Scientist: How does a small helical binder grip a surface where greasy side chains lie among charges and exposed backbone? The target is an antifreeze protein from Helotiales: MLFLFAVLSFATFTSAQITLGTAASFGVLSLSSVTNTGPTVINGDLGTGGSSITGFPPGTYKGTEATSSEATTPLNDAQTAYNELAGLKGATELTGNLGGMTLAPGTYSYGSSAAVTGTLTLAGTGSASDAWYFQIGSSLITASGSSVVLTGGGLACNVFWQVGSSATLGTGSLFQGNILATASVTLNTQAVSNGGVFALGATVTLDSNIVNLDFIGSDNDFNLVRILLDHYHVVKSYN

The starting minibinder is: MTEEEKKELEELAKKLIELGLEAAKKNLTPEQKVELKRAAYYVFFISLAHPNDAEILRKAHEKAIKKIEEVIARA

Predicted complex (target, then binder):
């Protein structure tokens, strides 16, 4: 019975998965510009649809840099992901401070501006396909020193924050997931983001940050082969 | 995408599995494990997003293969 449901879900899989496509390799990607102060480290690609990336150095990035027309495909892929996130149905409505909550994989909505003060826990089930989708109606703001944490094998690459306006990560905060905002994204001093930062309508502003595309949650056992088998099945399913 | 392009991608995906099995035999540092998972998820998500673009898919597979080979060589 469970195996039959898995097969049926796979047969209808054409619409279910949210992915970043070519944007997946970007730690930071903006429409207009990227501005950095201090020794920011981006463990991924760095890009903008505009011509201005400043503050590198003293900032560094490990991947490639993409500007202007070079950023078009990844920006389109990020915009596609944003639109798919906005269209997800069946969200569980959240209110109040997200800090202190423990959330299972699923789709969540917040009708206005959402804040994280304290610790938000995203508790996975041990499956590599566990995902969290957040539909934030306006701004996403994390407080100084706040944390979003993953447990139960949850992976930051499977966490998506669709933000209706801008996002701000507070000083010294720890964040998990990909941020896709229609306006700007600001990482305040020494904020750490595990996931890509996408300012689809404006700028990314950085200050002495670490941006990782690290997918390590609390479960860092060697699941590499399972990921590659899941990937192989995707390739095999191409028509 | 042509049948030949699909077959090439399948062989690249099989190569990734073979490399993953080889890596599983190594004494990897936590940092090396992160590098390998990052490469694997990179190609996985691109394969979901661009199922009909053989060039994007080939480049993503080759990038992931090269990264995993580099990590294995250092282990």
């Amino acid at each position: 019975m469970l195996f039959l449901f898995a097969v049926l879900s796979f047969a209808t899989f054409t619409s279910a998965q949210i992915t970043l496509g070519t944007a997946a390799s970007f730690g930071v990607l903006s429409l207009s510009s990227v501005t950095n102060t201090g020794p920011t480290v981006i463990n991924g690609d760095l890009g903008t649809g505009g011509s201005s990336i400043t503050g590198f150095p003293p900032g560094t990035y490990k991947g490639t840099e993409a500007t202007s027309s070079e950023a078009t495909t990844p920006l389109n892929d990020a915009q596609t992901a944003y639109n798919e996130l906005a269209g997800l149905k069946g969200a569980t409505e959240l209110t109040g401070n997200l800090g202190g909550m423990t959330l299972a994989p699923g789709t969540y909505s917040y009708g206005s501006s959402a804040a994280v003060t304290g610790t938000l826990t995203l508790a996975g089930t041990g499956s590599a396909s566990d995902a969290w989708y957040f539909q934030i109606g306006s701004s996403l703001i994390t407080a100084s020193g706040s944390s979003v944490v993953l447990t139960g094998g949850g992976l930051a690459c499977n966490v998506f924050w669709q933000v209706g306006s801008s996002a701000t990560l507070g000083t010294g905060s720890l964040f998990q997931g990909n941020i896709l905002a229609t306006a700007s994204v600001t990482l305040n001093t020494q904020a750490v983001s595990n996931g890509g930062v996408f300012a689809l309508g404006a700028t990314v502003t950085l200050d002495s940050n670490i941006v990782n595309l690290d997918f390590i949650g609390s479960d860092n056992d060697f699941n590499l082969v399972r990921i590659l088998l899941d990937h192989y099945h995707v390739v095999k399913s191409y028509n | 995408m042509t049948e030949e392009e699909k077959k090439e991608l399948e062989e690249l995906a099989k190569k990734l599995i073979e490399l993953g099995l080889e890596a599983a035999k190594k004494n990897l540092t936590p940092e090396q494990k992160v590098e390998l998972k990052r490469a694997a998820y990179y190609v996985f998500f691109i394969s979901l997003a661009h199922p009909n673009d053989a060039e994007i898919l080939r480049k993503a597979h080759e990038k992931a293969i090269k990264k995993i080979e580099e990590v294995i060589a250092r282990a």

Colleague: It must cover the greasy parts without stranding polar groups. Every structure here, and every gain, loss or tie, is computed rather than measured. Residues numbered above 75 are the target's; lower ones are the binder's unless specified.

Scientist: Val34 touches target Asp214 and Ile216, and Pro51 touches Tyr238. With V34H+P51D, would the binder hold more firmly?

Colleague: No, about as firmly, in the prediction. His34 hydrogen-bonds to Asp214 and Asp51 still meets Tyr238, but Lys6 loses a hydrogen bond, perhaps offsetting that. The start remains the incumbent, our best so far.

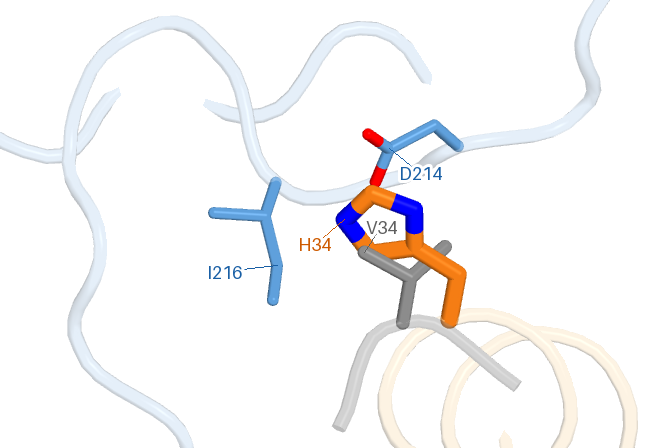
V34H is shown with the old side chain gray, the new orange, and target Asp214 and Ile216 blue. These views use one predicted model apiece and draw its polar contacts as dashes; the text goes by what most predictions agree on, which may be fewer bonds.

Scientist: Val43 and Phe44 meet target His231, Phe44 also Asp230 and Val234. Does V43E+F44W gain or lose affinity?

Colleague: It loses predicted affinity, and no reliable pose emerges. Added charge or bulk near Asp230 might be responsible.

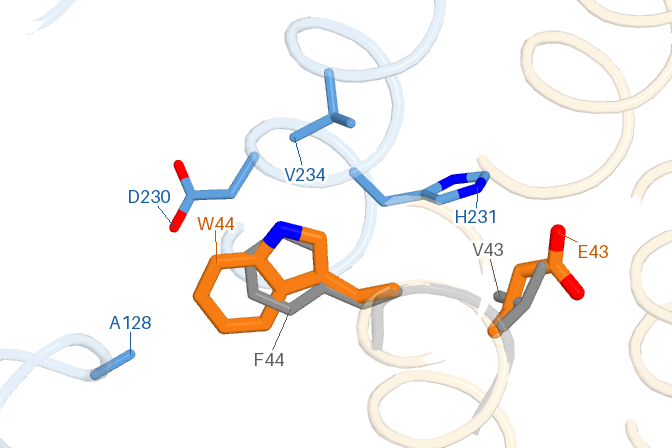
V43E+F44W is overlaid on the earlier pose beside target Asp230, His231 and Val234.

Scientist: Tyr41 contacts target Leu155, Phe215 and Ile227; Ala49 grazes target Thr19 and Gly21. Is Y41F+A49F predicted to bind better?

Colleague: No, comparably. Phe41 trades Phe215 for Cys157, and Phe49 covers target Gln17, Ile18 and Thr19. Neighboring contacts disappear, possibly cancelling any benefit.

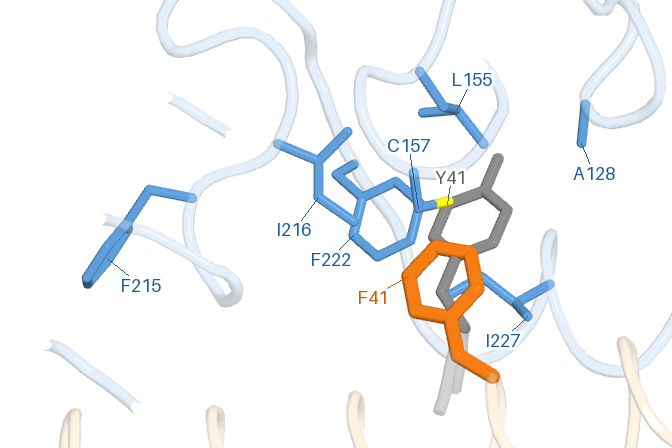
Y41F appears with target Leu155, Cys157, Phe215 and Ile227.

Scientist: Ala40, in helix 2, sits against target Ile227 and Leu228, and Ile56 against target Thr22. Is A40F+I56N enhancing, neutral or detrimental?

Colleague: Strongly detrimental to computed affinity, with no dependable pose. A ring may not fit alanine's space, though Asn56 could contribute.

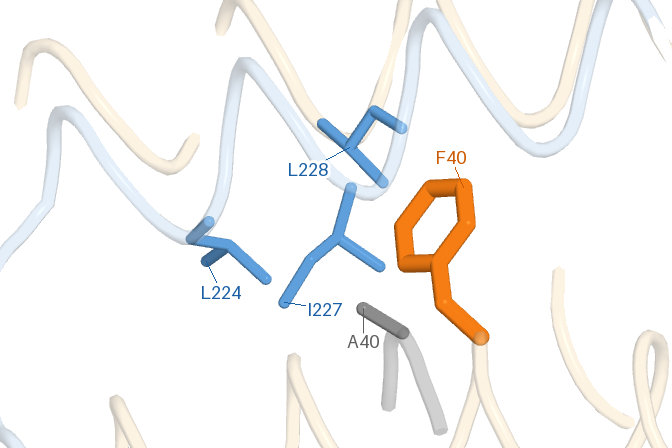
A40F appears with target Leu224, Ile227 and Leu228.

Scientist: Lys37 touches target Ile216 and hydrogen-bonds to Asp221's backbone. Would K37E make the complex more or less stable?

Colleague: More stable, as modelled, so this mutant becomes the incumbent. Glu37 lies against Phe222 and Ile227 and hydrogen-bonds to Asn223's backbone, a spot that may suit lysine less well.

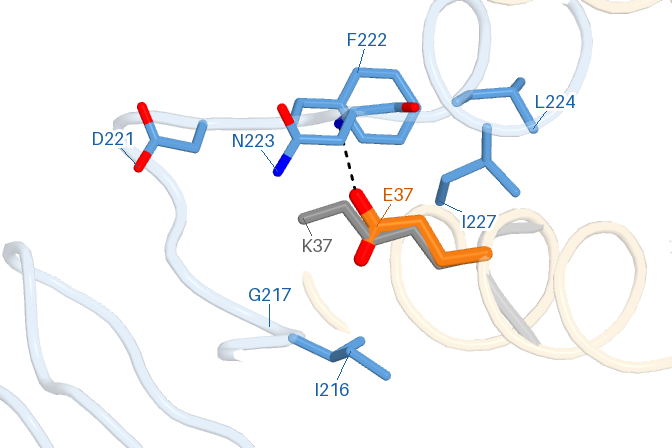
K37E is shown near target Phe222, Asn223 and Ile227, with the old binder overlaid on the new pose.

Scientist: What does E37T do to affinity, given those glutamate contacts?

Colleague: It leaves predicted affinity about level, and Glu37 stays. Thr37 only brushes Phe222 and Ile227, suggesting that removing lysine matters more than glutamate's hydrogen bond.

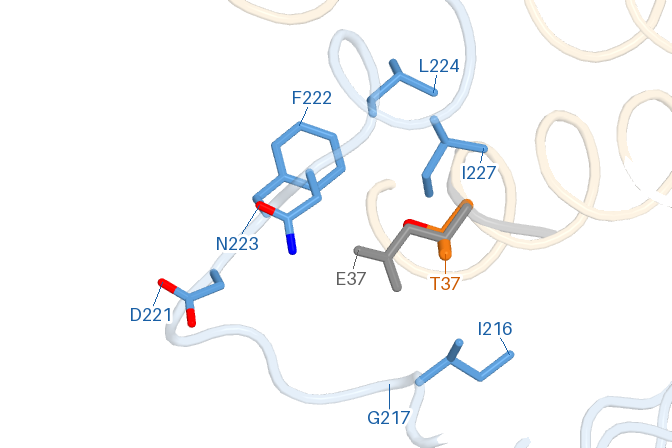
E37T appears with target Phe222, Asn223 and Ile227.

Scientist: Ala40 still meets Ile227 and Leu228, while Ile46 now lacks a steady partner. Would A40I+I46V hold more firmly?

Colleague: No, less firmly in the prediction, and its placement is uncertain. Both enlargements of Ala40 suggest crowding, though neither comes alone.

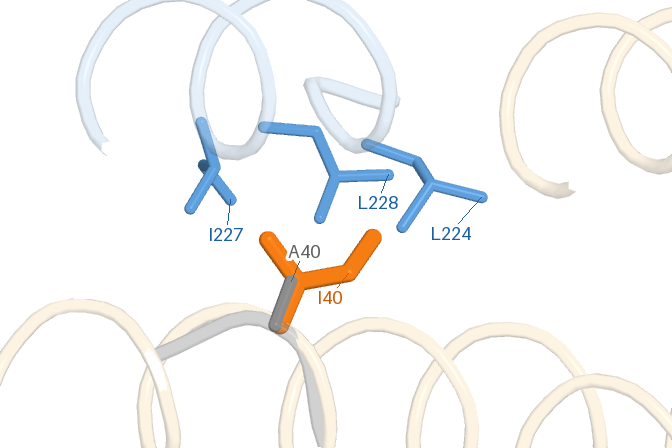
A40I is overlaid on the earlier pose beside target Ile227 and Leu228.

Scientist: Leu16, in helix 1, touches target Leu228, and Glu37 reaches Asn223's backbone. Does L16Y+E37D gain or lose affinity?

Colleague: It loses a great deal of computed affinity, leaving no trustworthy pose. Tyrosine may crowd Leu228, or the shorter aspartate may misplace its charge.

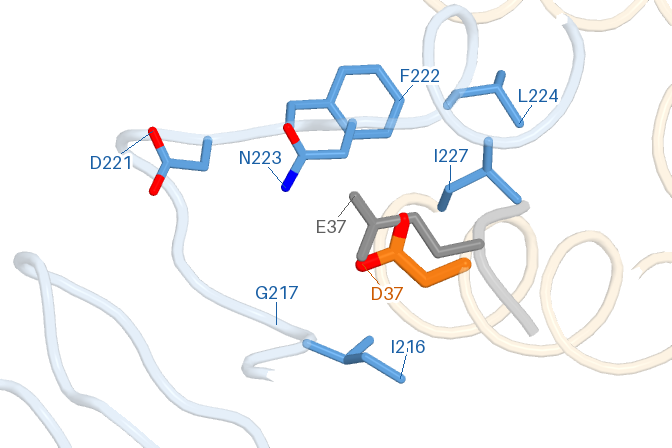
E37D is overlaid on the earlier pose beside target Phe222, Asn223 and Ile227.

Scientist: Ala13 rests against target Tyr232 and Val235, and Leu16 against Leu228. Is A13T+L16V predicted to be better?

Colleague: No, far worse, with no settled pose to inspect. Both new side chains branch near the backbone, which could weaken helix 1 or spoil its fit.

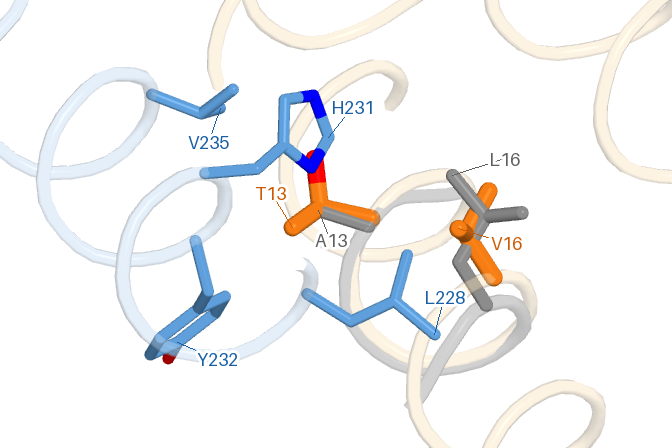
A13T+L16V is overlaid on the earlier pose beside target Leu228, Tyr232 and Val235.

Scientist: Arg38 currently has no steady partner; Ser47 hydrogen-bonds to target His231 and, through its backbone, Tyr238. How would you classify R38D+S47V?

Colleague: Detrimental to predicted affinity. The pose shifts, Asp38 stays unengaged, and Val47 meets His231, Val234 and Val235, while Phe44 loses Val234. Valine may displace its neighbor, but the charge reversal could also matter.

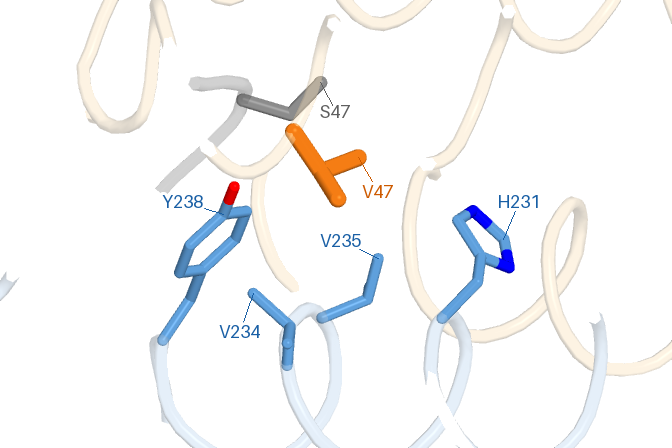
S47V appears with target His231, Val234, Val235 and Tyr238.

Scientist: Leu21 touches target Val225, and Leu36 touches Phe222 and Leu224. Would the complex be more or less stable with L21K+L36A?

Colleague: Far more stable, as modelled, making this the incumbent. Lys21 skims Val225 and Ala36 keeps both partners. The binder shifts, bringing Pro30 to Thr151 and Arg38 to Gly145's backbone. Less bulk at 36 may permit this, but neither change is isolated.

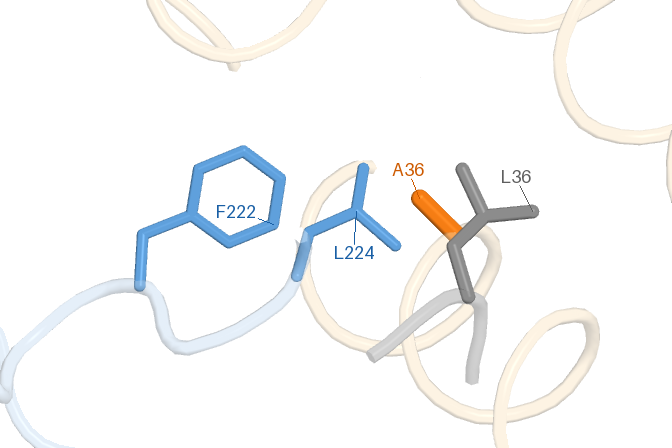
L36A appears with target Phe222 and Leu224.

Scientist: Phe44 now contacts target Ile210, Asp230, His231 and Val234, and Ser47 keeps its hydrogen bonds. What does F44I+S47M do to affinity?

Colleague: It reduces predicted affinity. Ile44 retains only His231, Met47 spreads across His231, Val234, Val235 and Tyr238, and Leu48 loses Val234. Methionine's packing apparently fails to repay the losses.

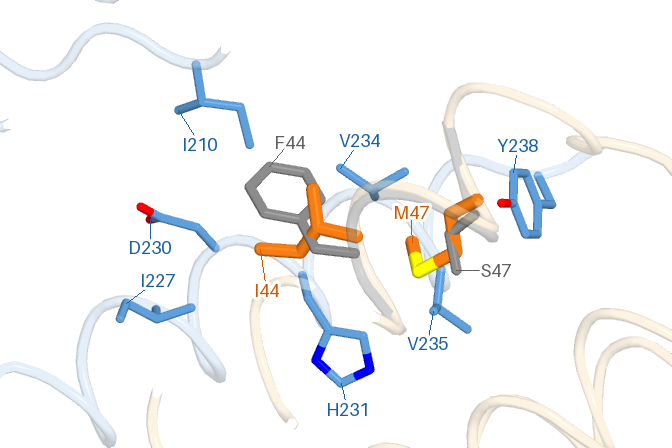
F44I+S47M appears with target Ile210, His231, Val234 and Tyr238.

Scientist: Arg38 now hydrogen-bonds to target Ser147 and the backbones of Gly145, Ser146 and Gly172, and leans on Leu174. Would R38D alone hold more firmly?

Colleague: No, far less firmly, by prediction. Asp38 finds no lasting contact, and Pro30 and Phe45 lose packing. Arginine probably donates hydrogen bonds to backbone carbonyls, which a short carboxylate cannot do.

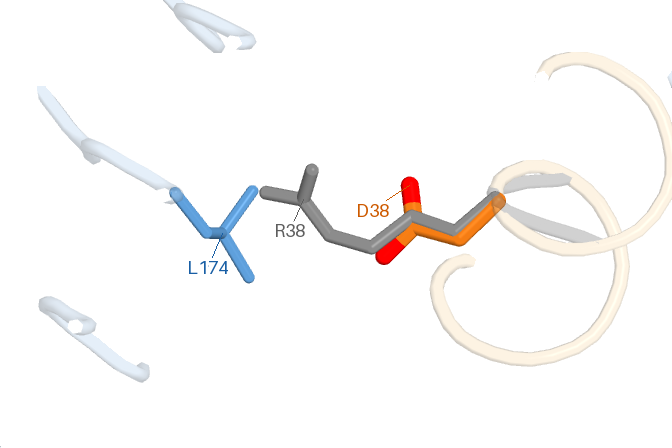
R38D is shown near target Leu174, with the old binder overlaid on the new pose.

Scientist: Leu48 nestles against the target's Pro39, Val41 and Val234. Does L48N gain or lose affinity?

Colleague: It loses heavily in the prediction. Asn48 keeps only Val234, and a polar amide presumably covers this greasy patch poorly.

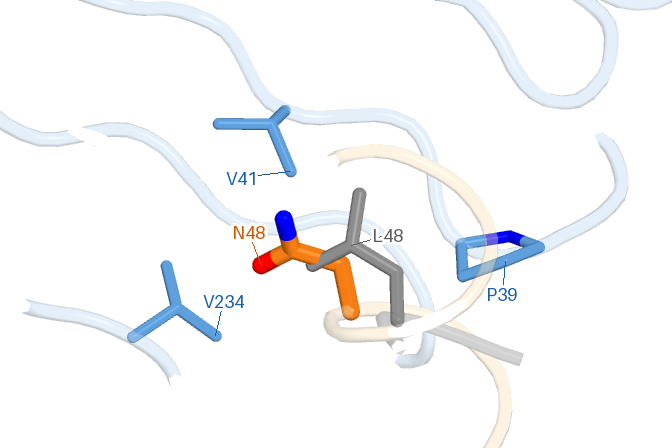
L48N appears with target Pro39, Val41 and Val234.

Scientist: Ile17 touches target Leu228, Leu229 and Tyr232. Tyr41 touches Leu174, Val192, Ile210 and Ile227 and hydrogen-bonds to Asn212. Is I17Y+Y41L predicted to be better?

Colleague: No, far worse. Tyr17 exchanges Tyr232 for Val225, and Leu41 gives up Ile210 and the hydrogen bond. Either loss of fit could explain it.

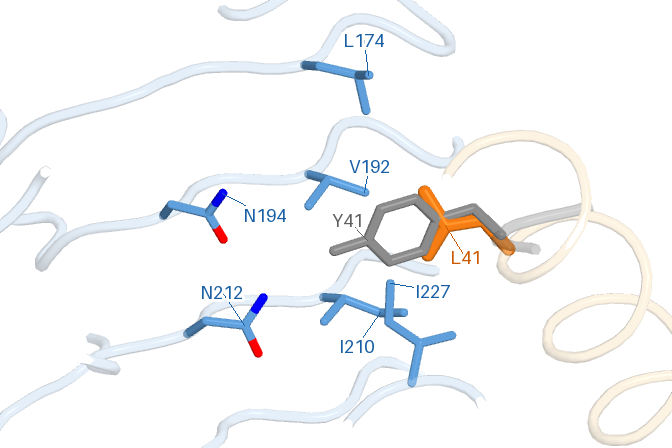
Y41L appears with target Leu174, Val192, Ile210 and Asn212.

Scientist: Ala24 grazes target Phe222 and Val225, and Arg38 holds its hydrogen-bond network. Is A24L+R38I enhancing, neutral or detrimental?

Colleague: Severely detrimental to computed affinity. Leu24 settles against both partners, but Ile38 keeps only Leu174. Together with R38D, this points to the lost hydrogen bonds.

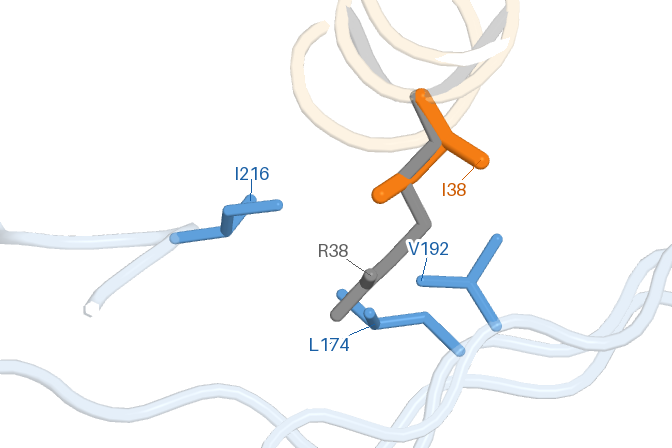
R38I is shown near target Leu174 and Val192, with the old binder overlaid on the new pose.

Scientist: Phe44 spans target Ile210, Asp230, His231 and Val234, and Leu57, in helix 3, touches Tyr238. Would F44Q+L57V make the complex more or less stable?

Colleague: More stable, as modelled, and it becomes the incumbent. Gln44 keeps Ile210 and His231, Val57 scarcely reaches Tyr238, and Ser47 loses its bond to His231. Leu9 now meets Tyr238, and Lys6 hydrogen-bonds to the backbones of Lys236 and Tyr238. Better seating of helix 1 may explain the gain, which belongs to the pair.

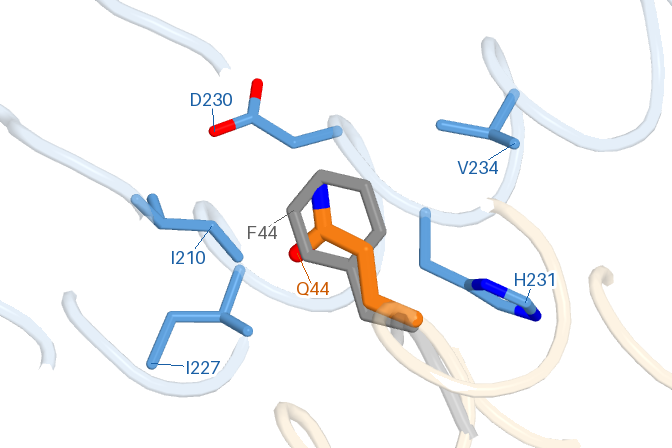
F44Q appears with target Ile210, Asp230, His231 and Val234.

Scientist: Which design is best overall?

Colleague: The mutant carrying L21K+L36A+K37E+F44Q+L57V, predicted to bind far better than the start: MTEEEKKELEELAKKLIELGKEAAKKNLTPEQKVEAERAAYYVQFISLAHPNDAEIVRKAHEKAIKKIEEVIARA

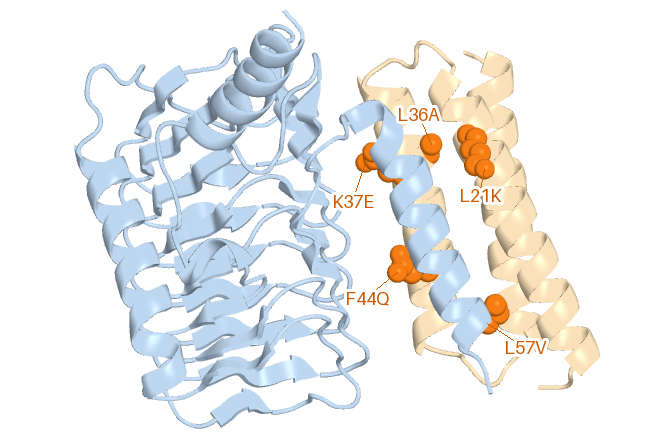
The final complex shows the target pale blue, the binder pale orange, and side chains changed from the start as orange spheres.

Scientist: What does this target want from a binder?

Colleague: In the final pose, the predictions favor a helix 2 with arginine at 38 bonding to target backbone and leucine at 48 covering a hydrophobic patch; single changes support both. Paired changes suggest keeping Tyr41 for packing and its bond to Asn212, small Ala40 against Ile227 and Leu228, and nonpolar Ala13, Leu16 and Ile17 along the target helix.

They also favor glutamate or threonine over lysine at 37, Lys21 with Ala36, and Gln44 with Val57. They argue against aspartate or isoleucine at 38, asparagine at 48 and, less certainly, extra bulk at 40 or 47.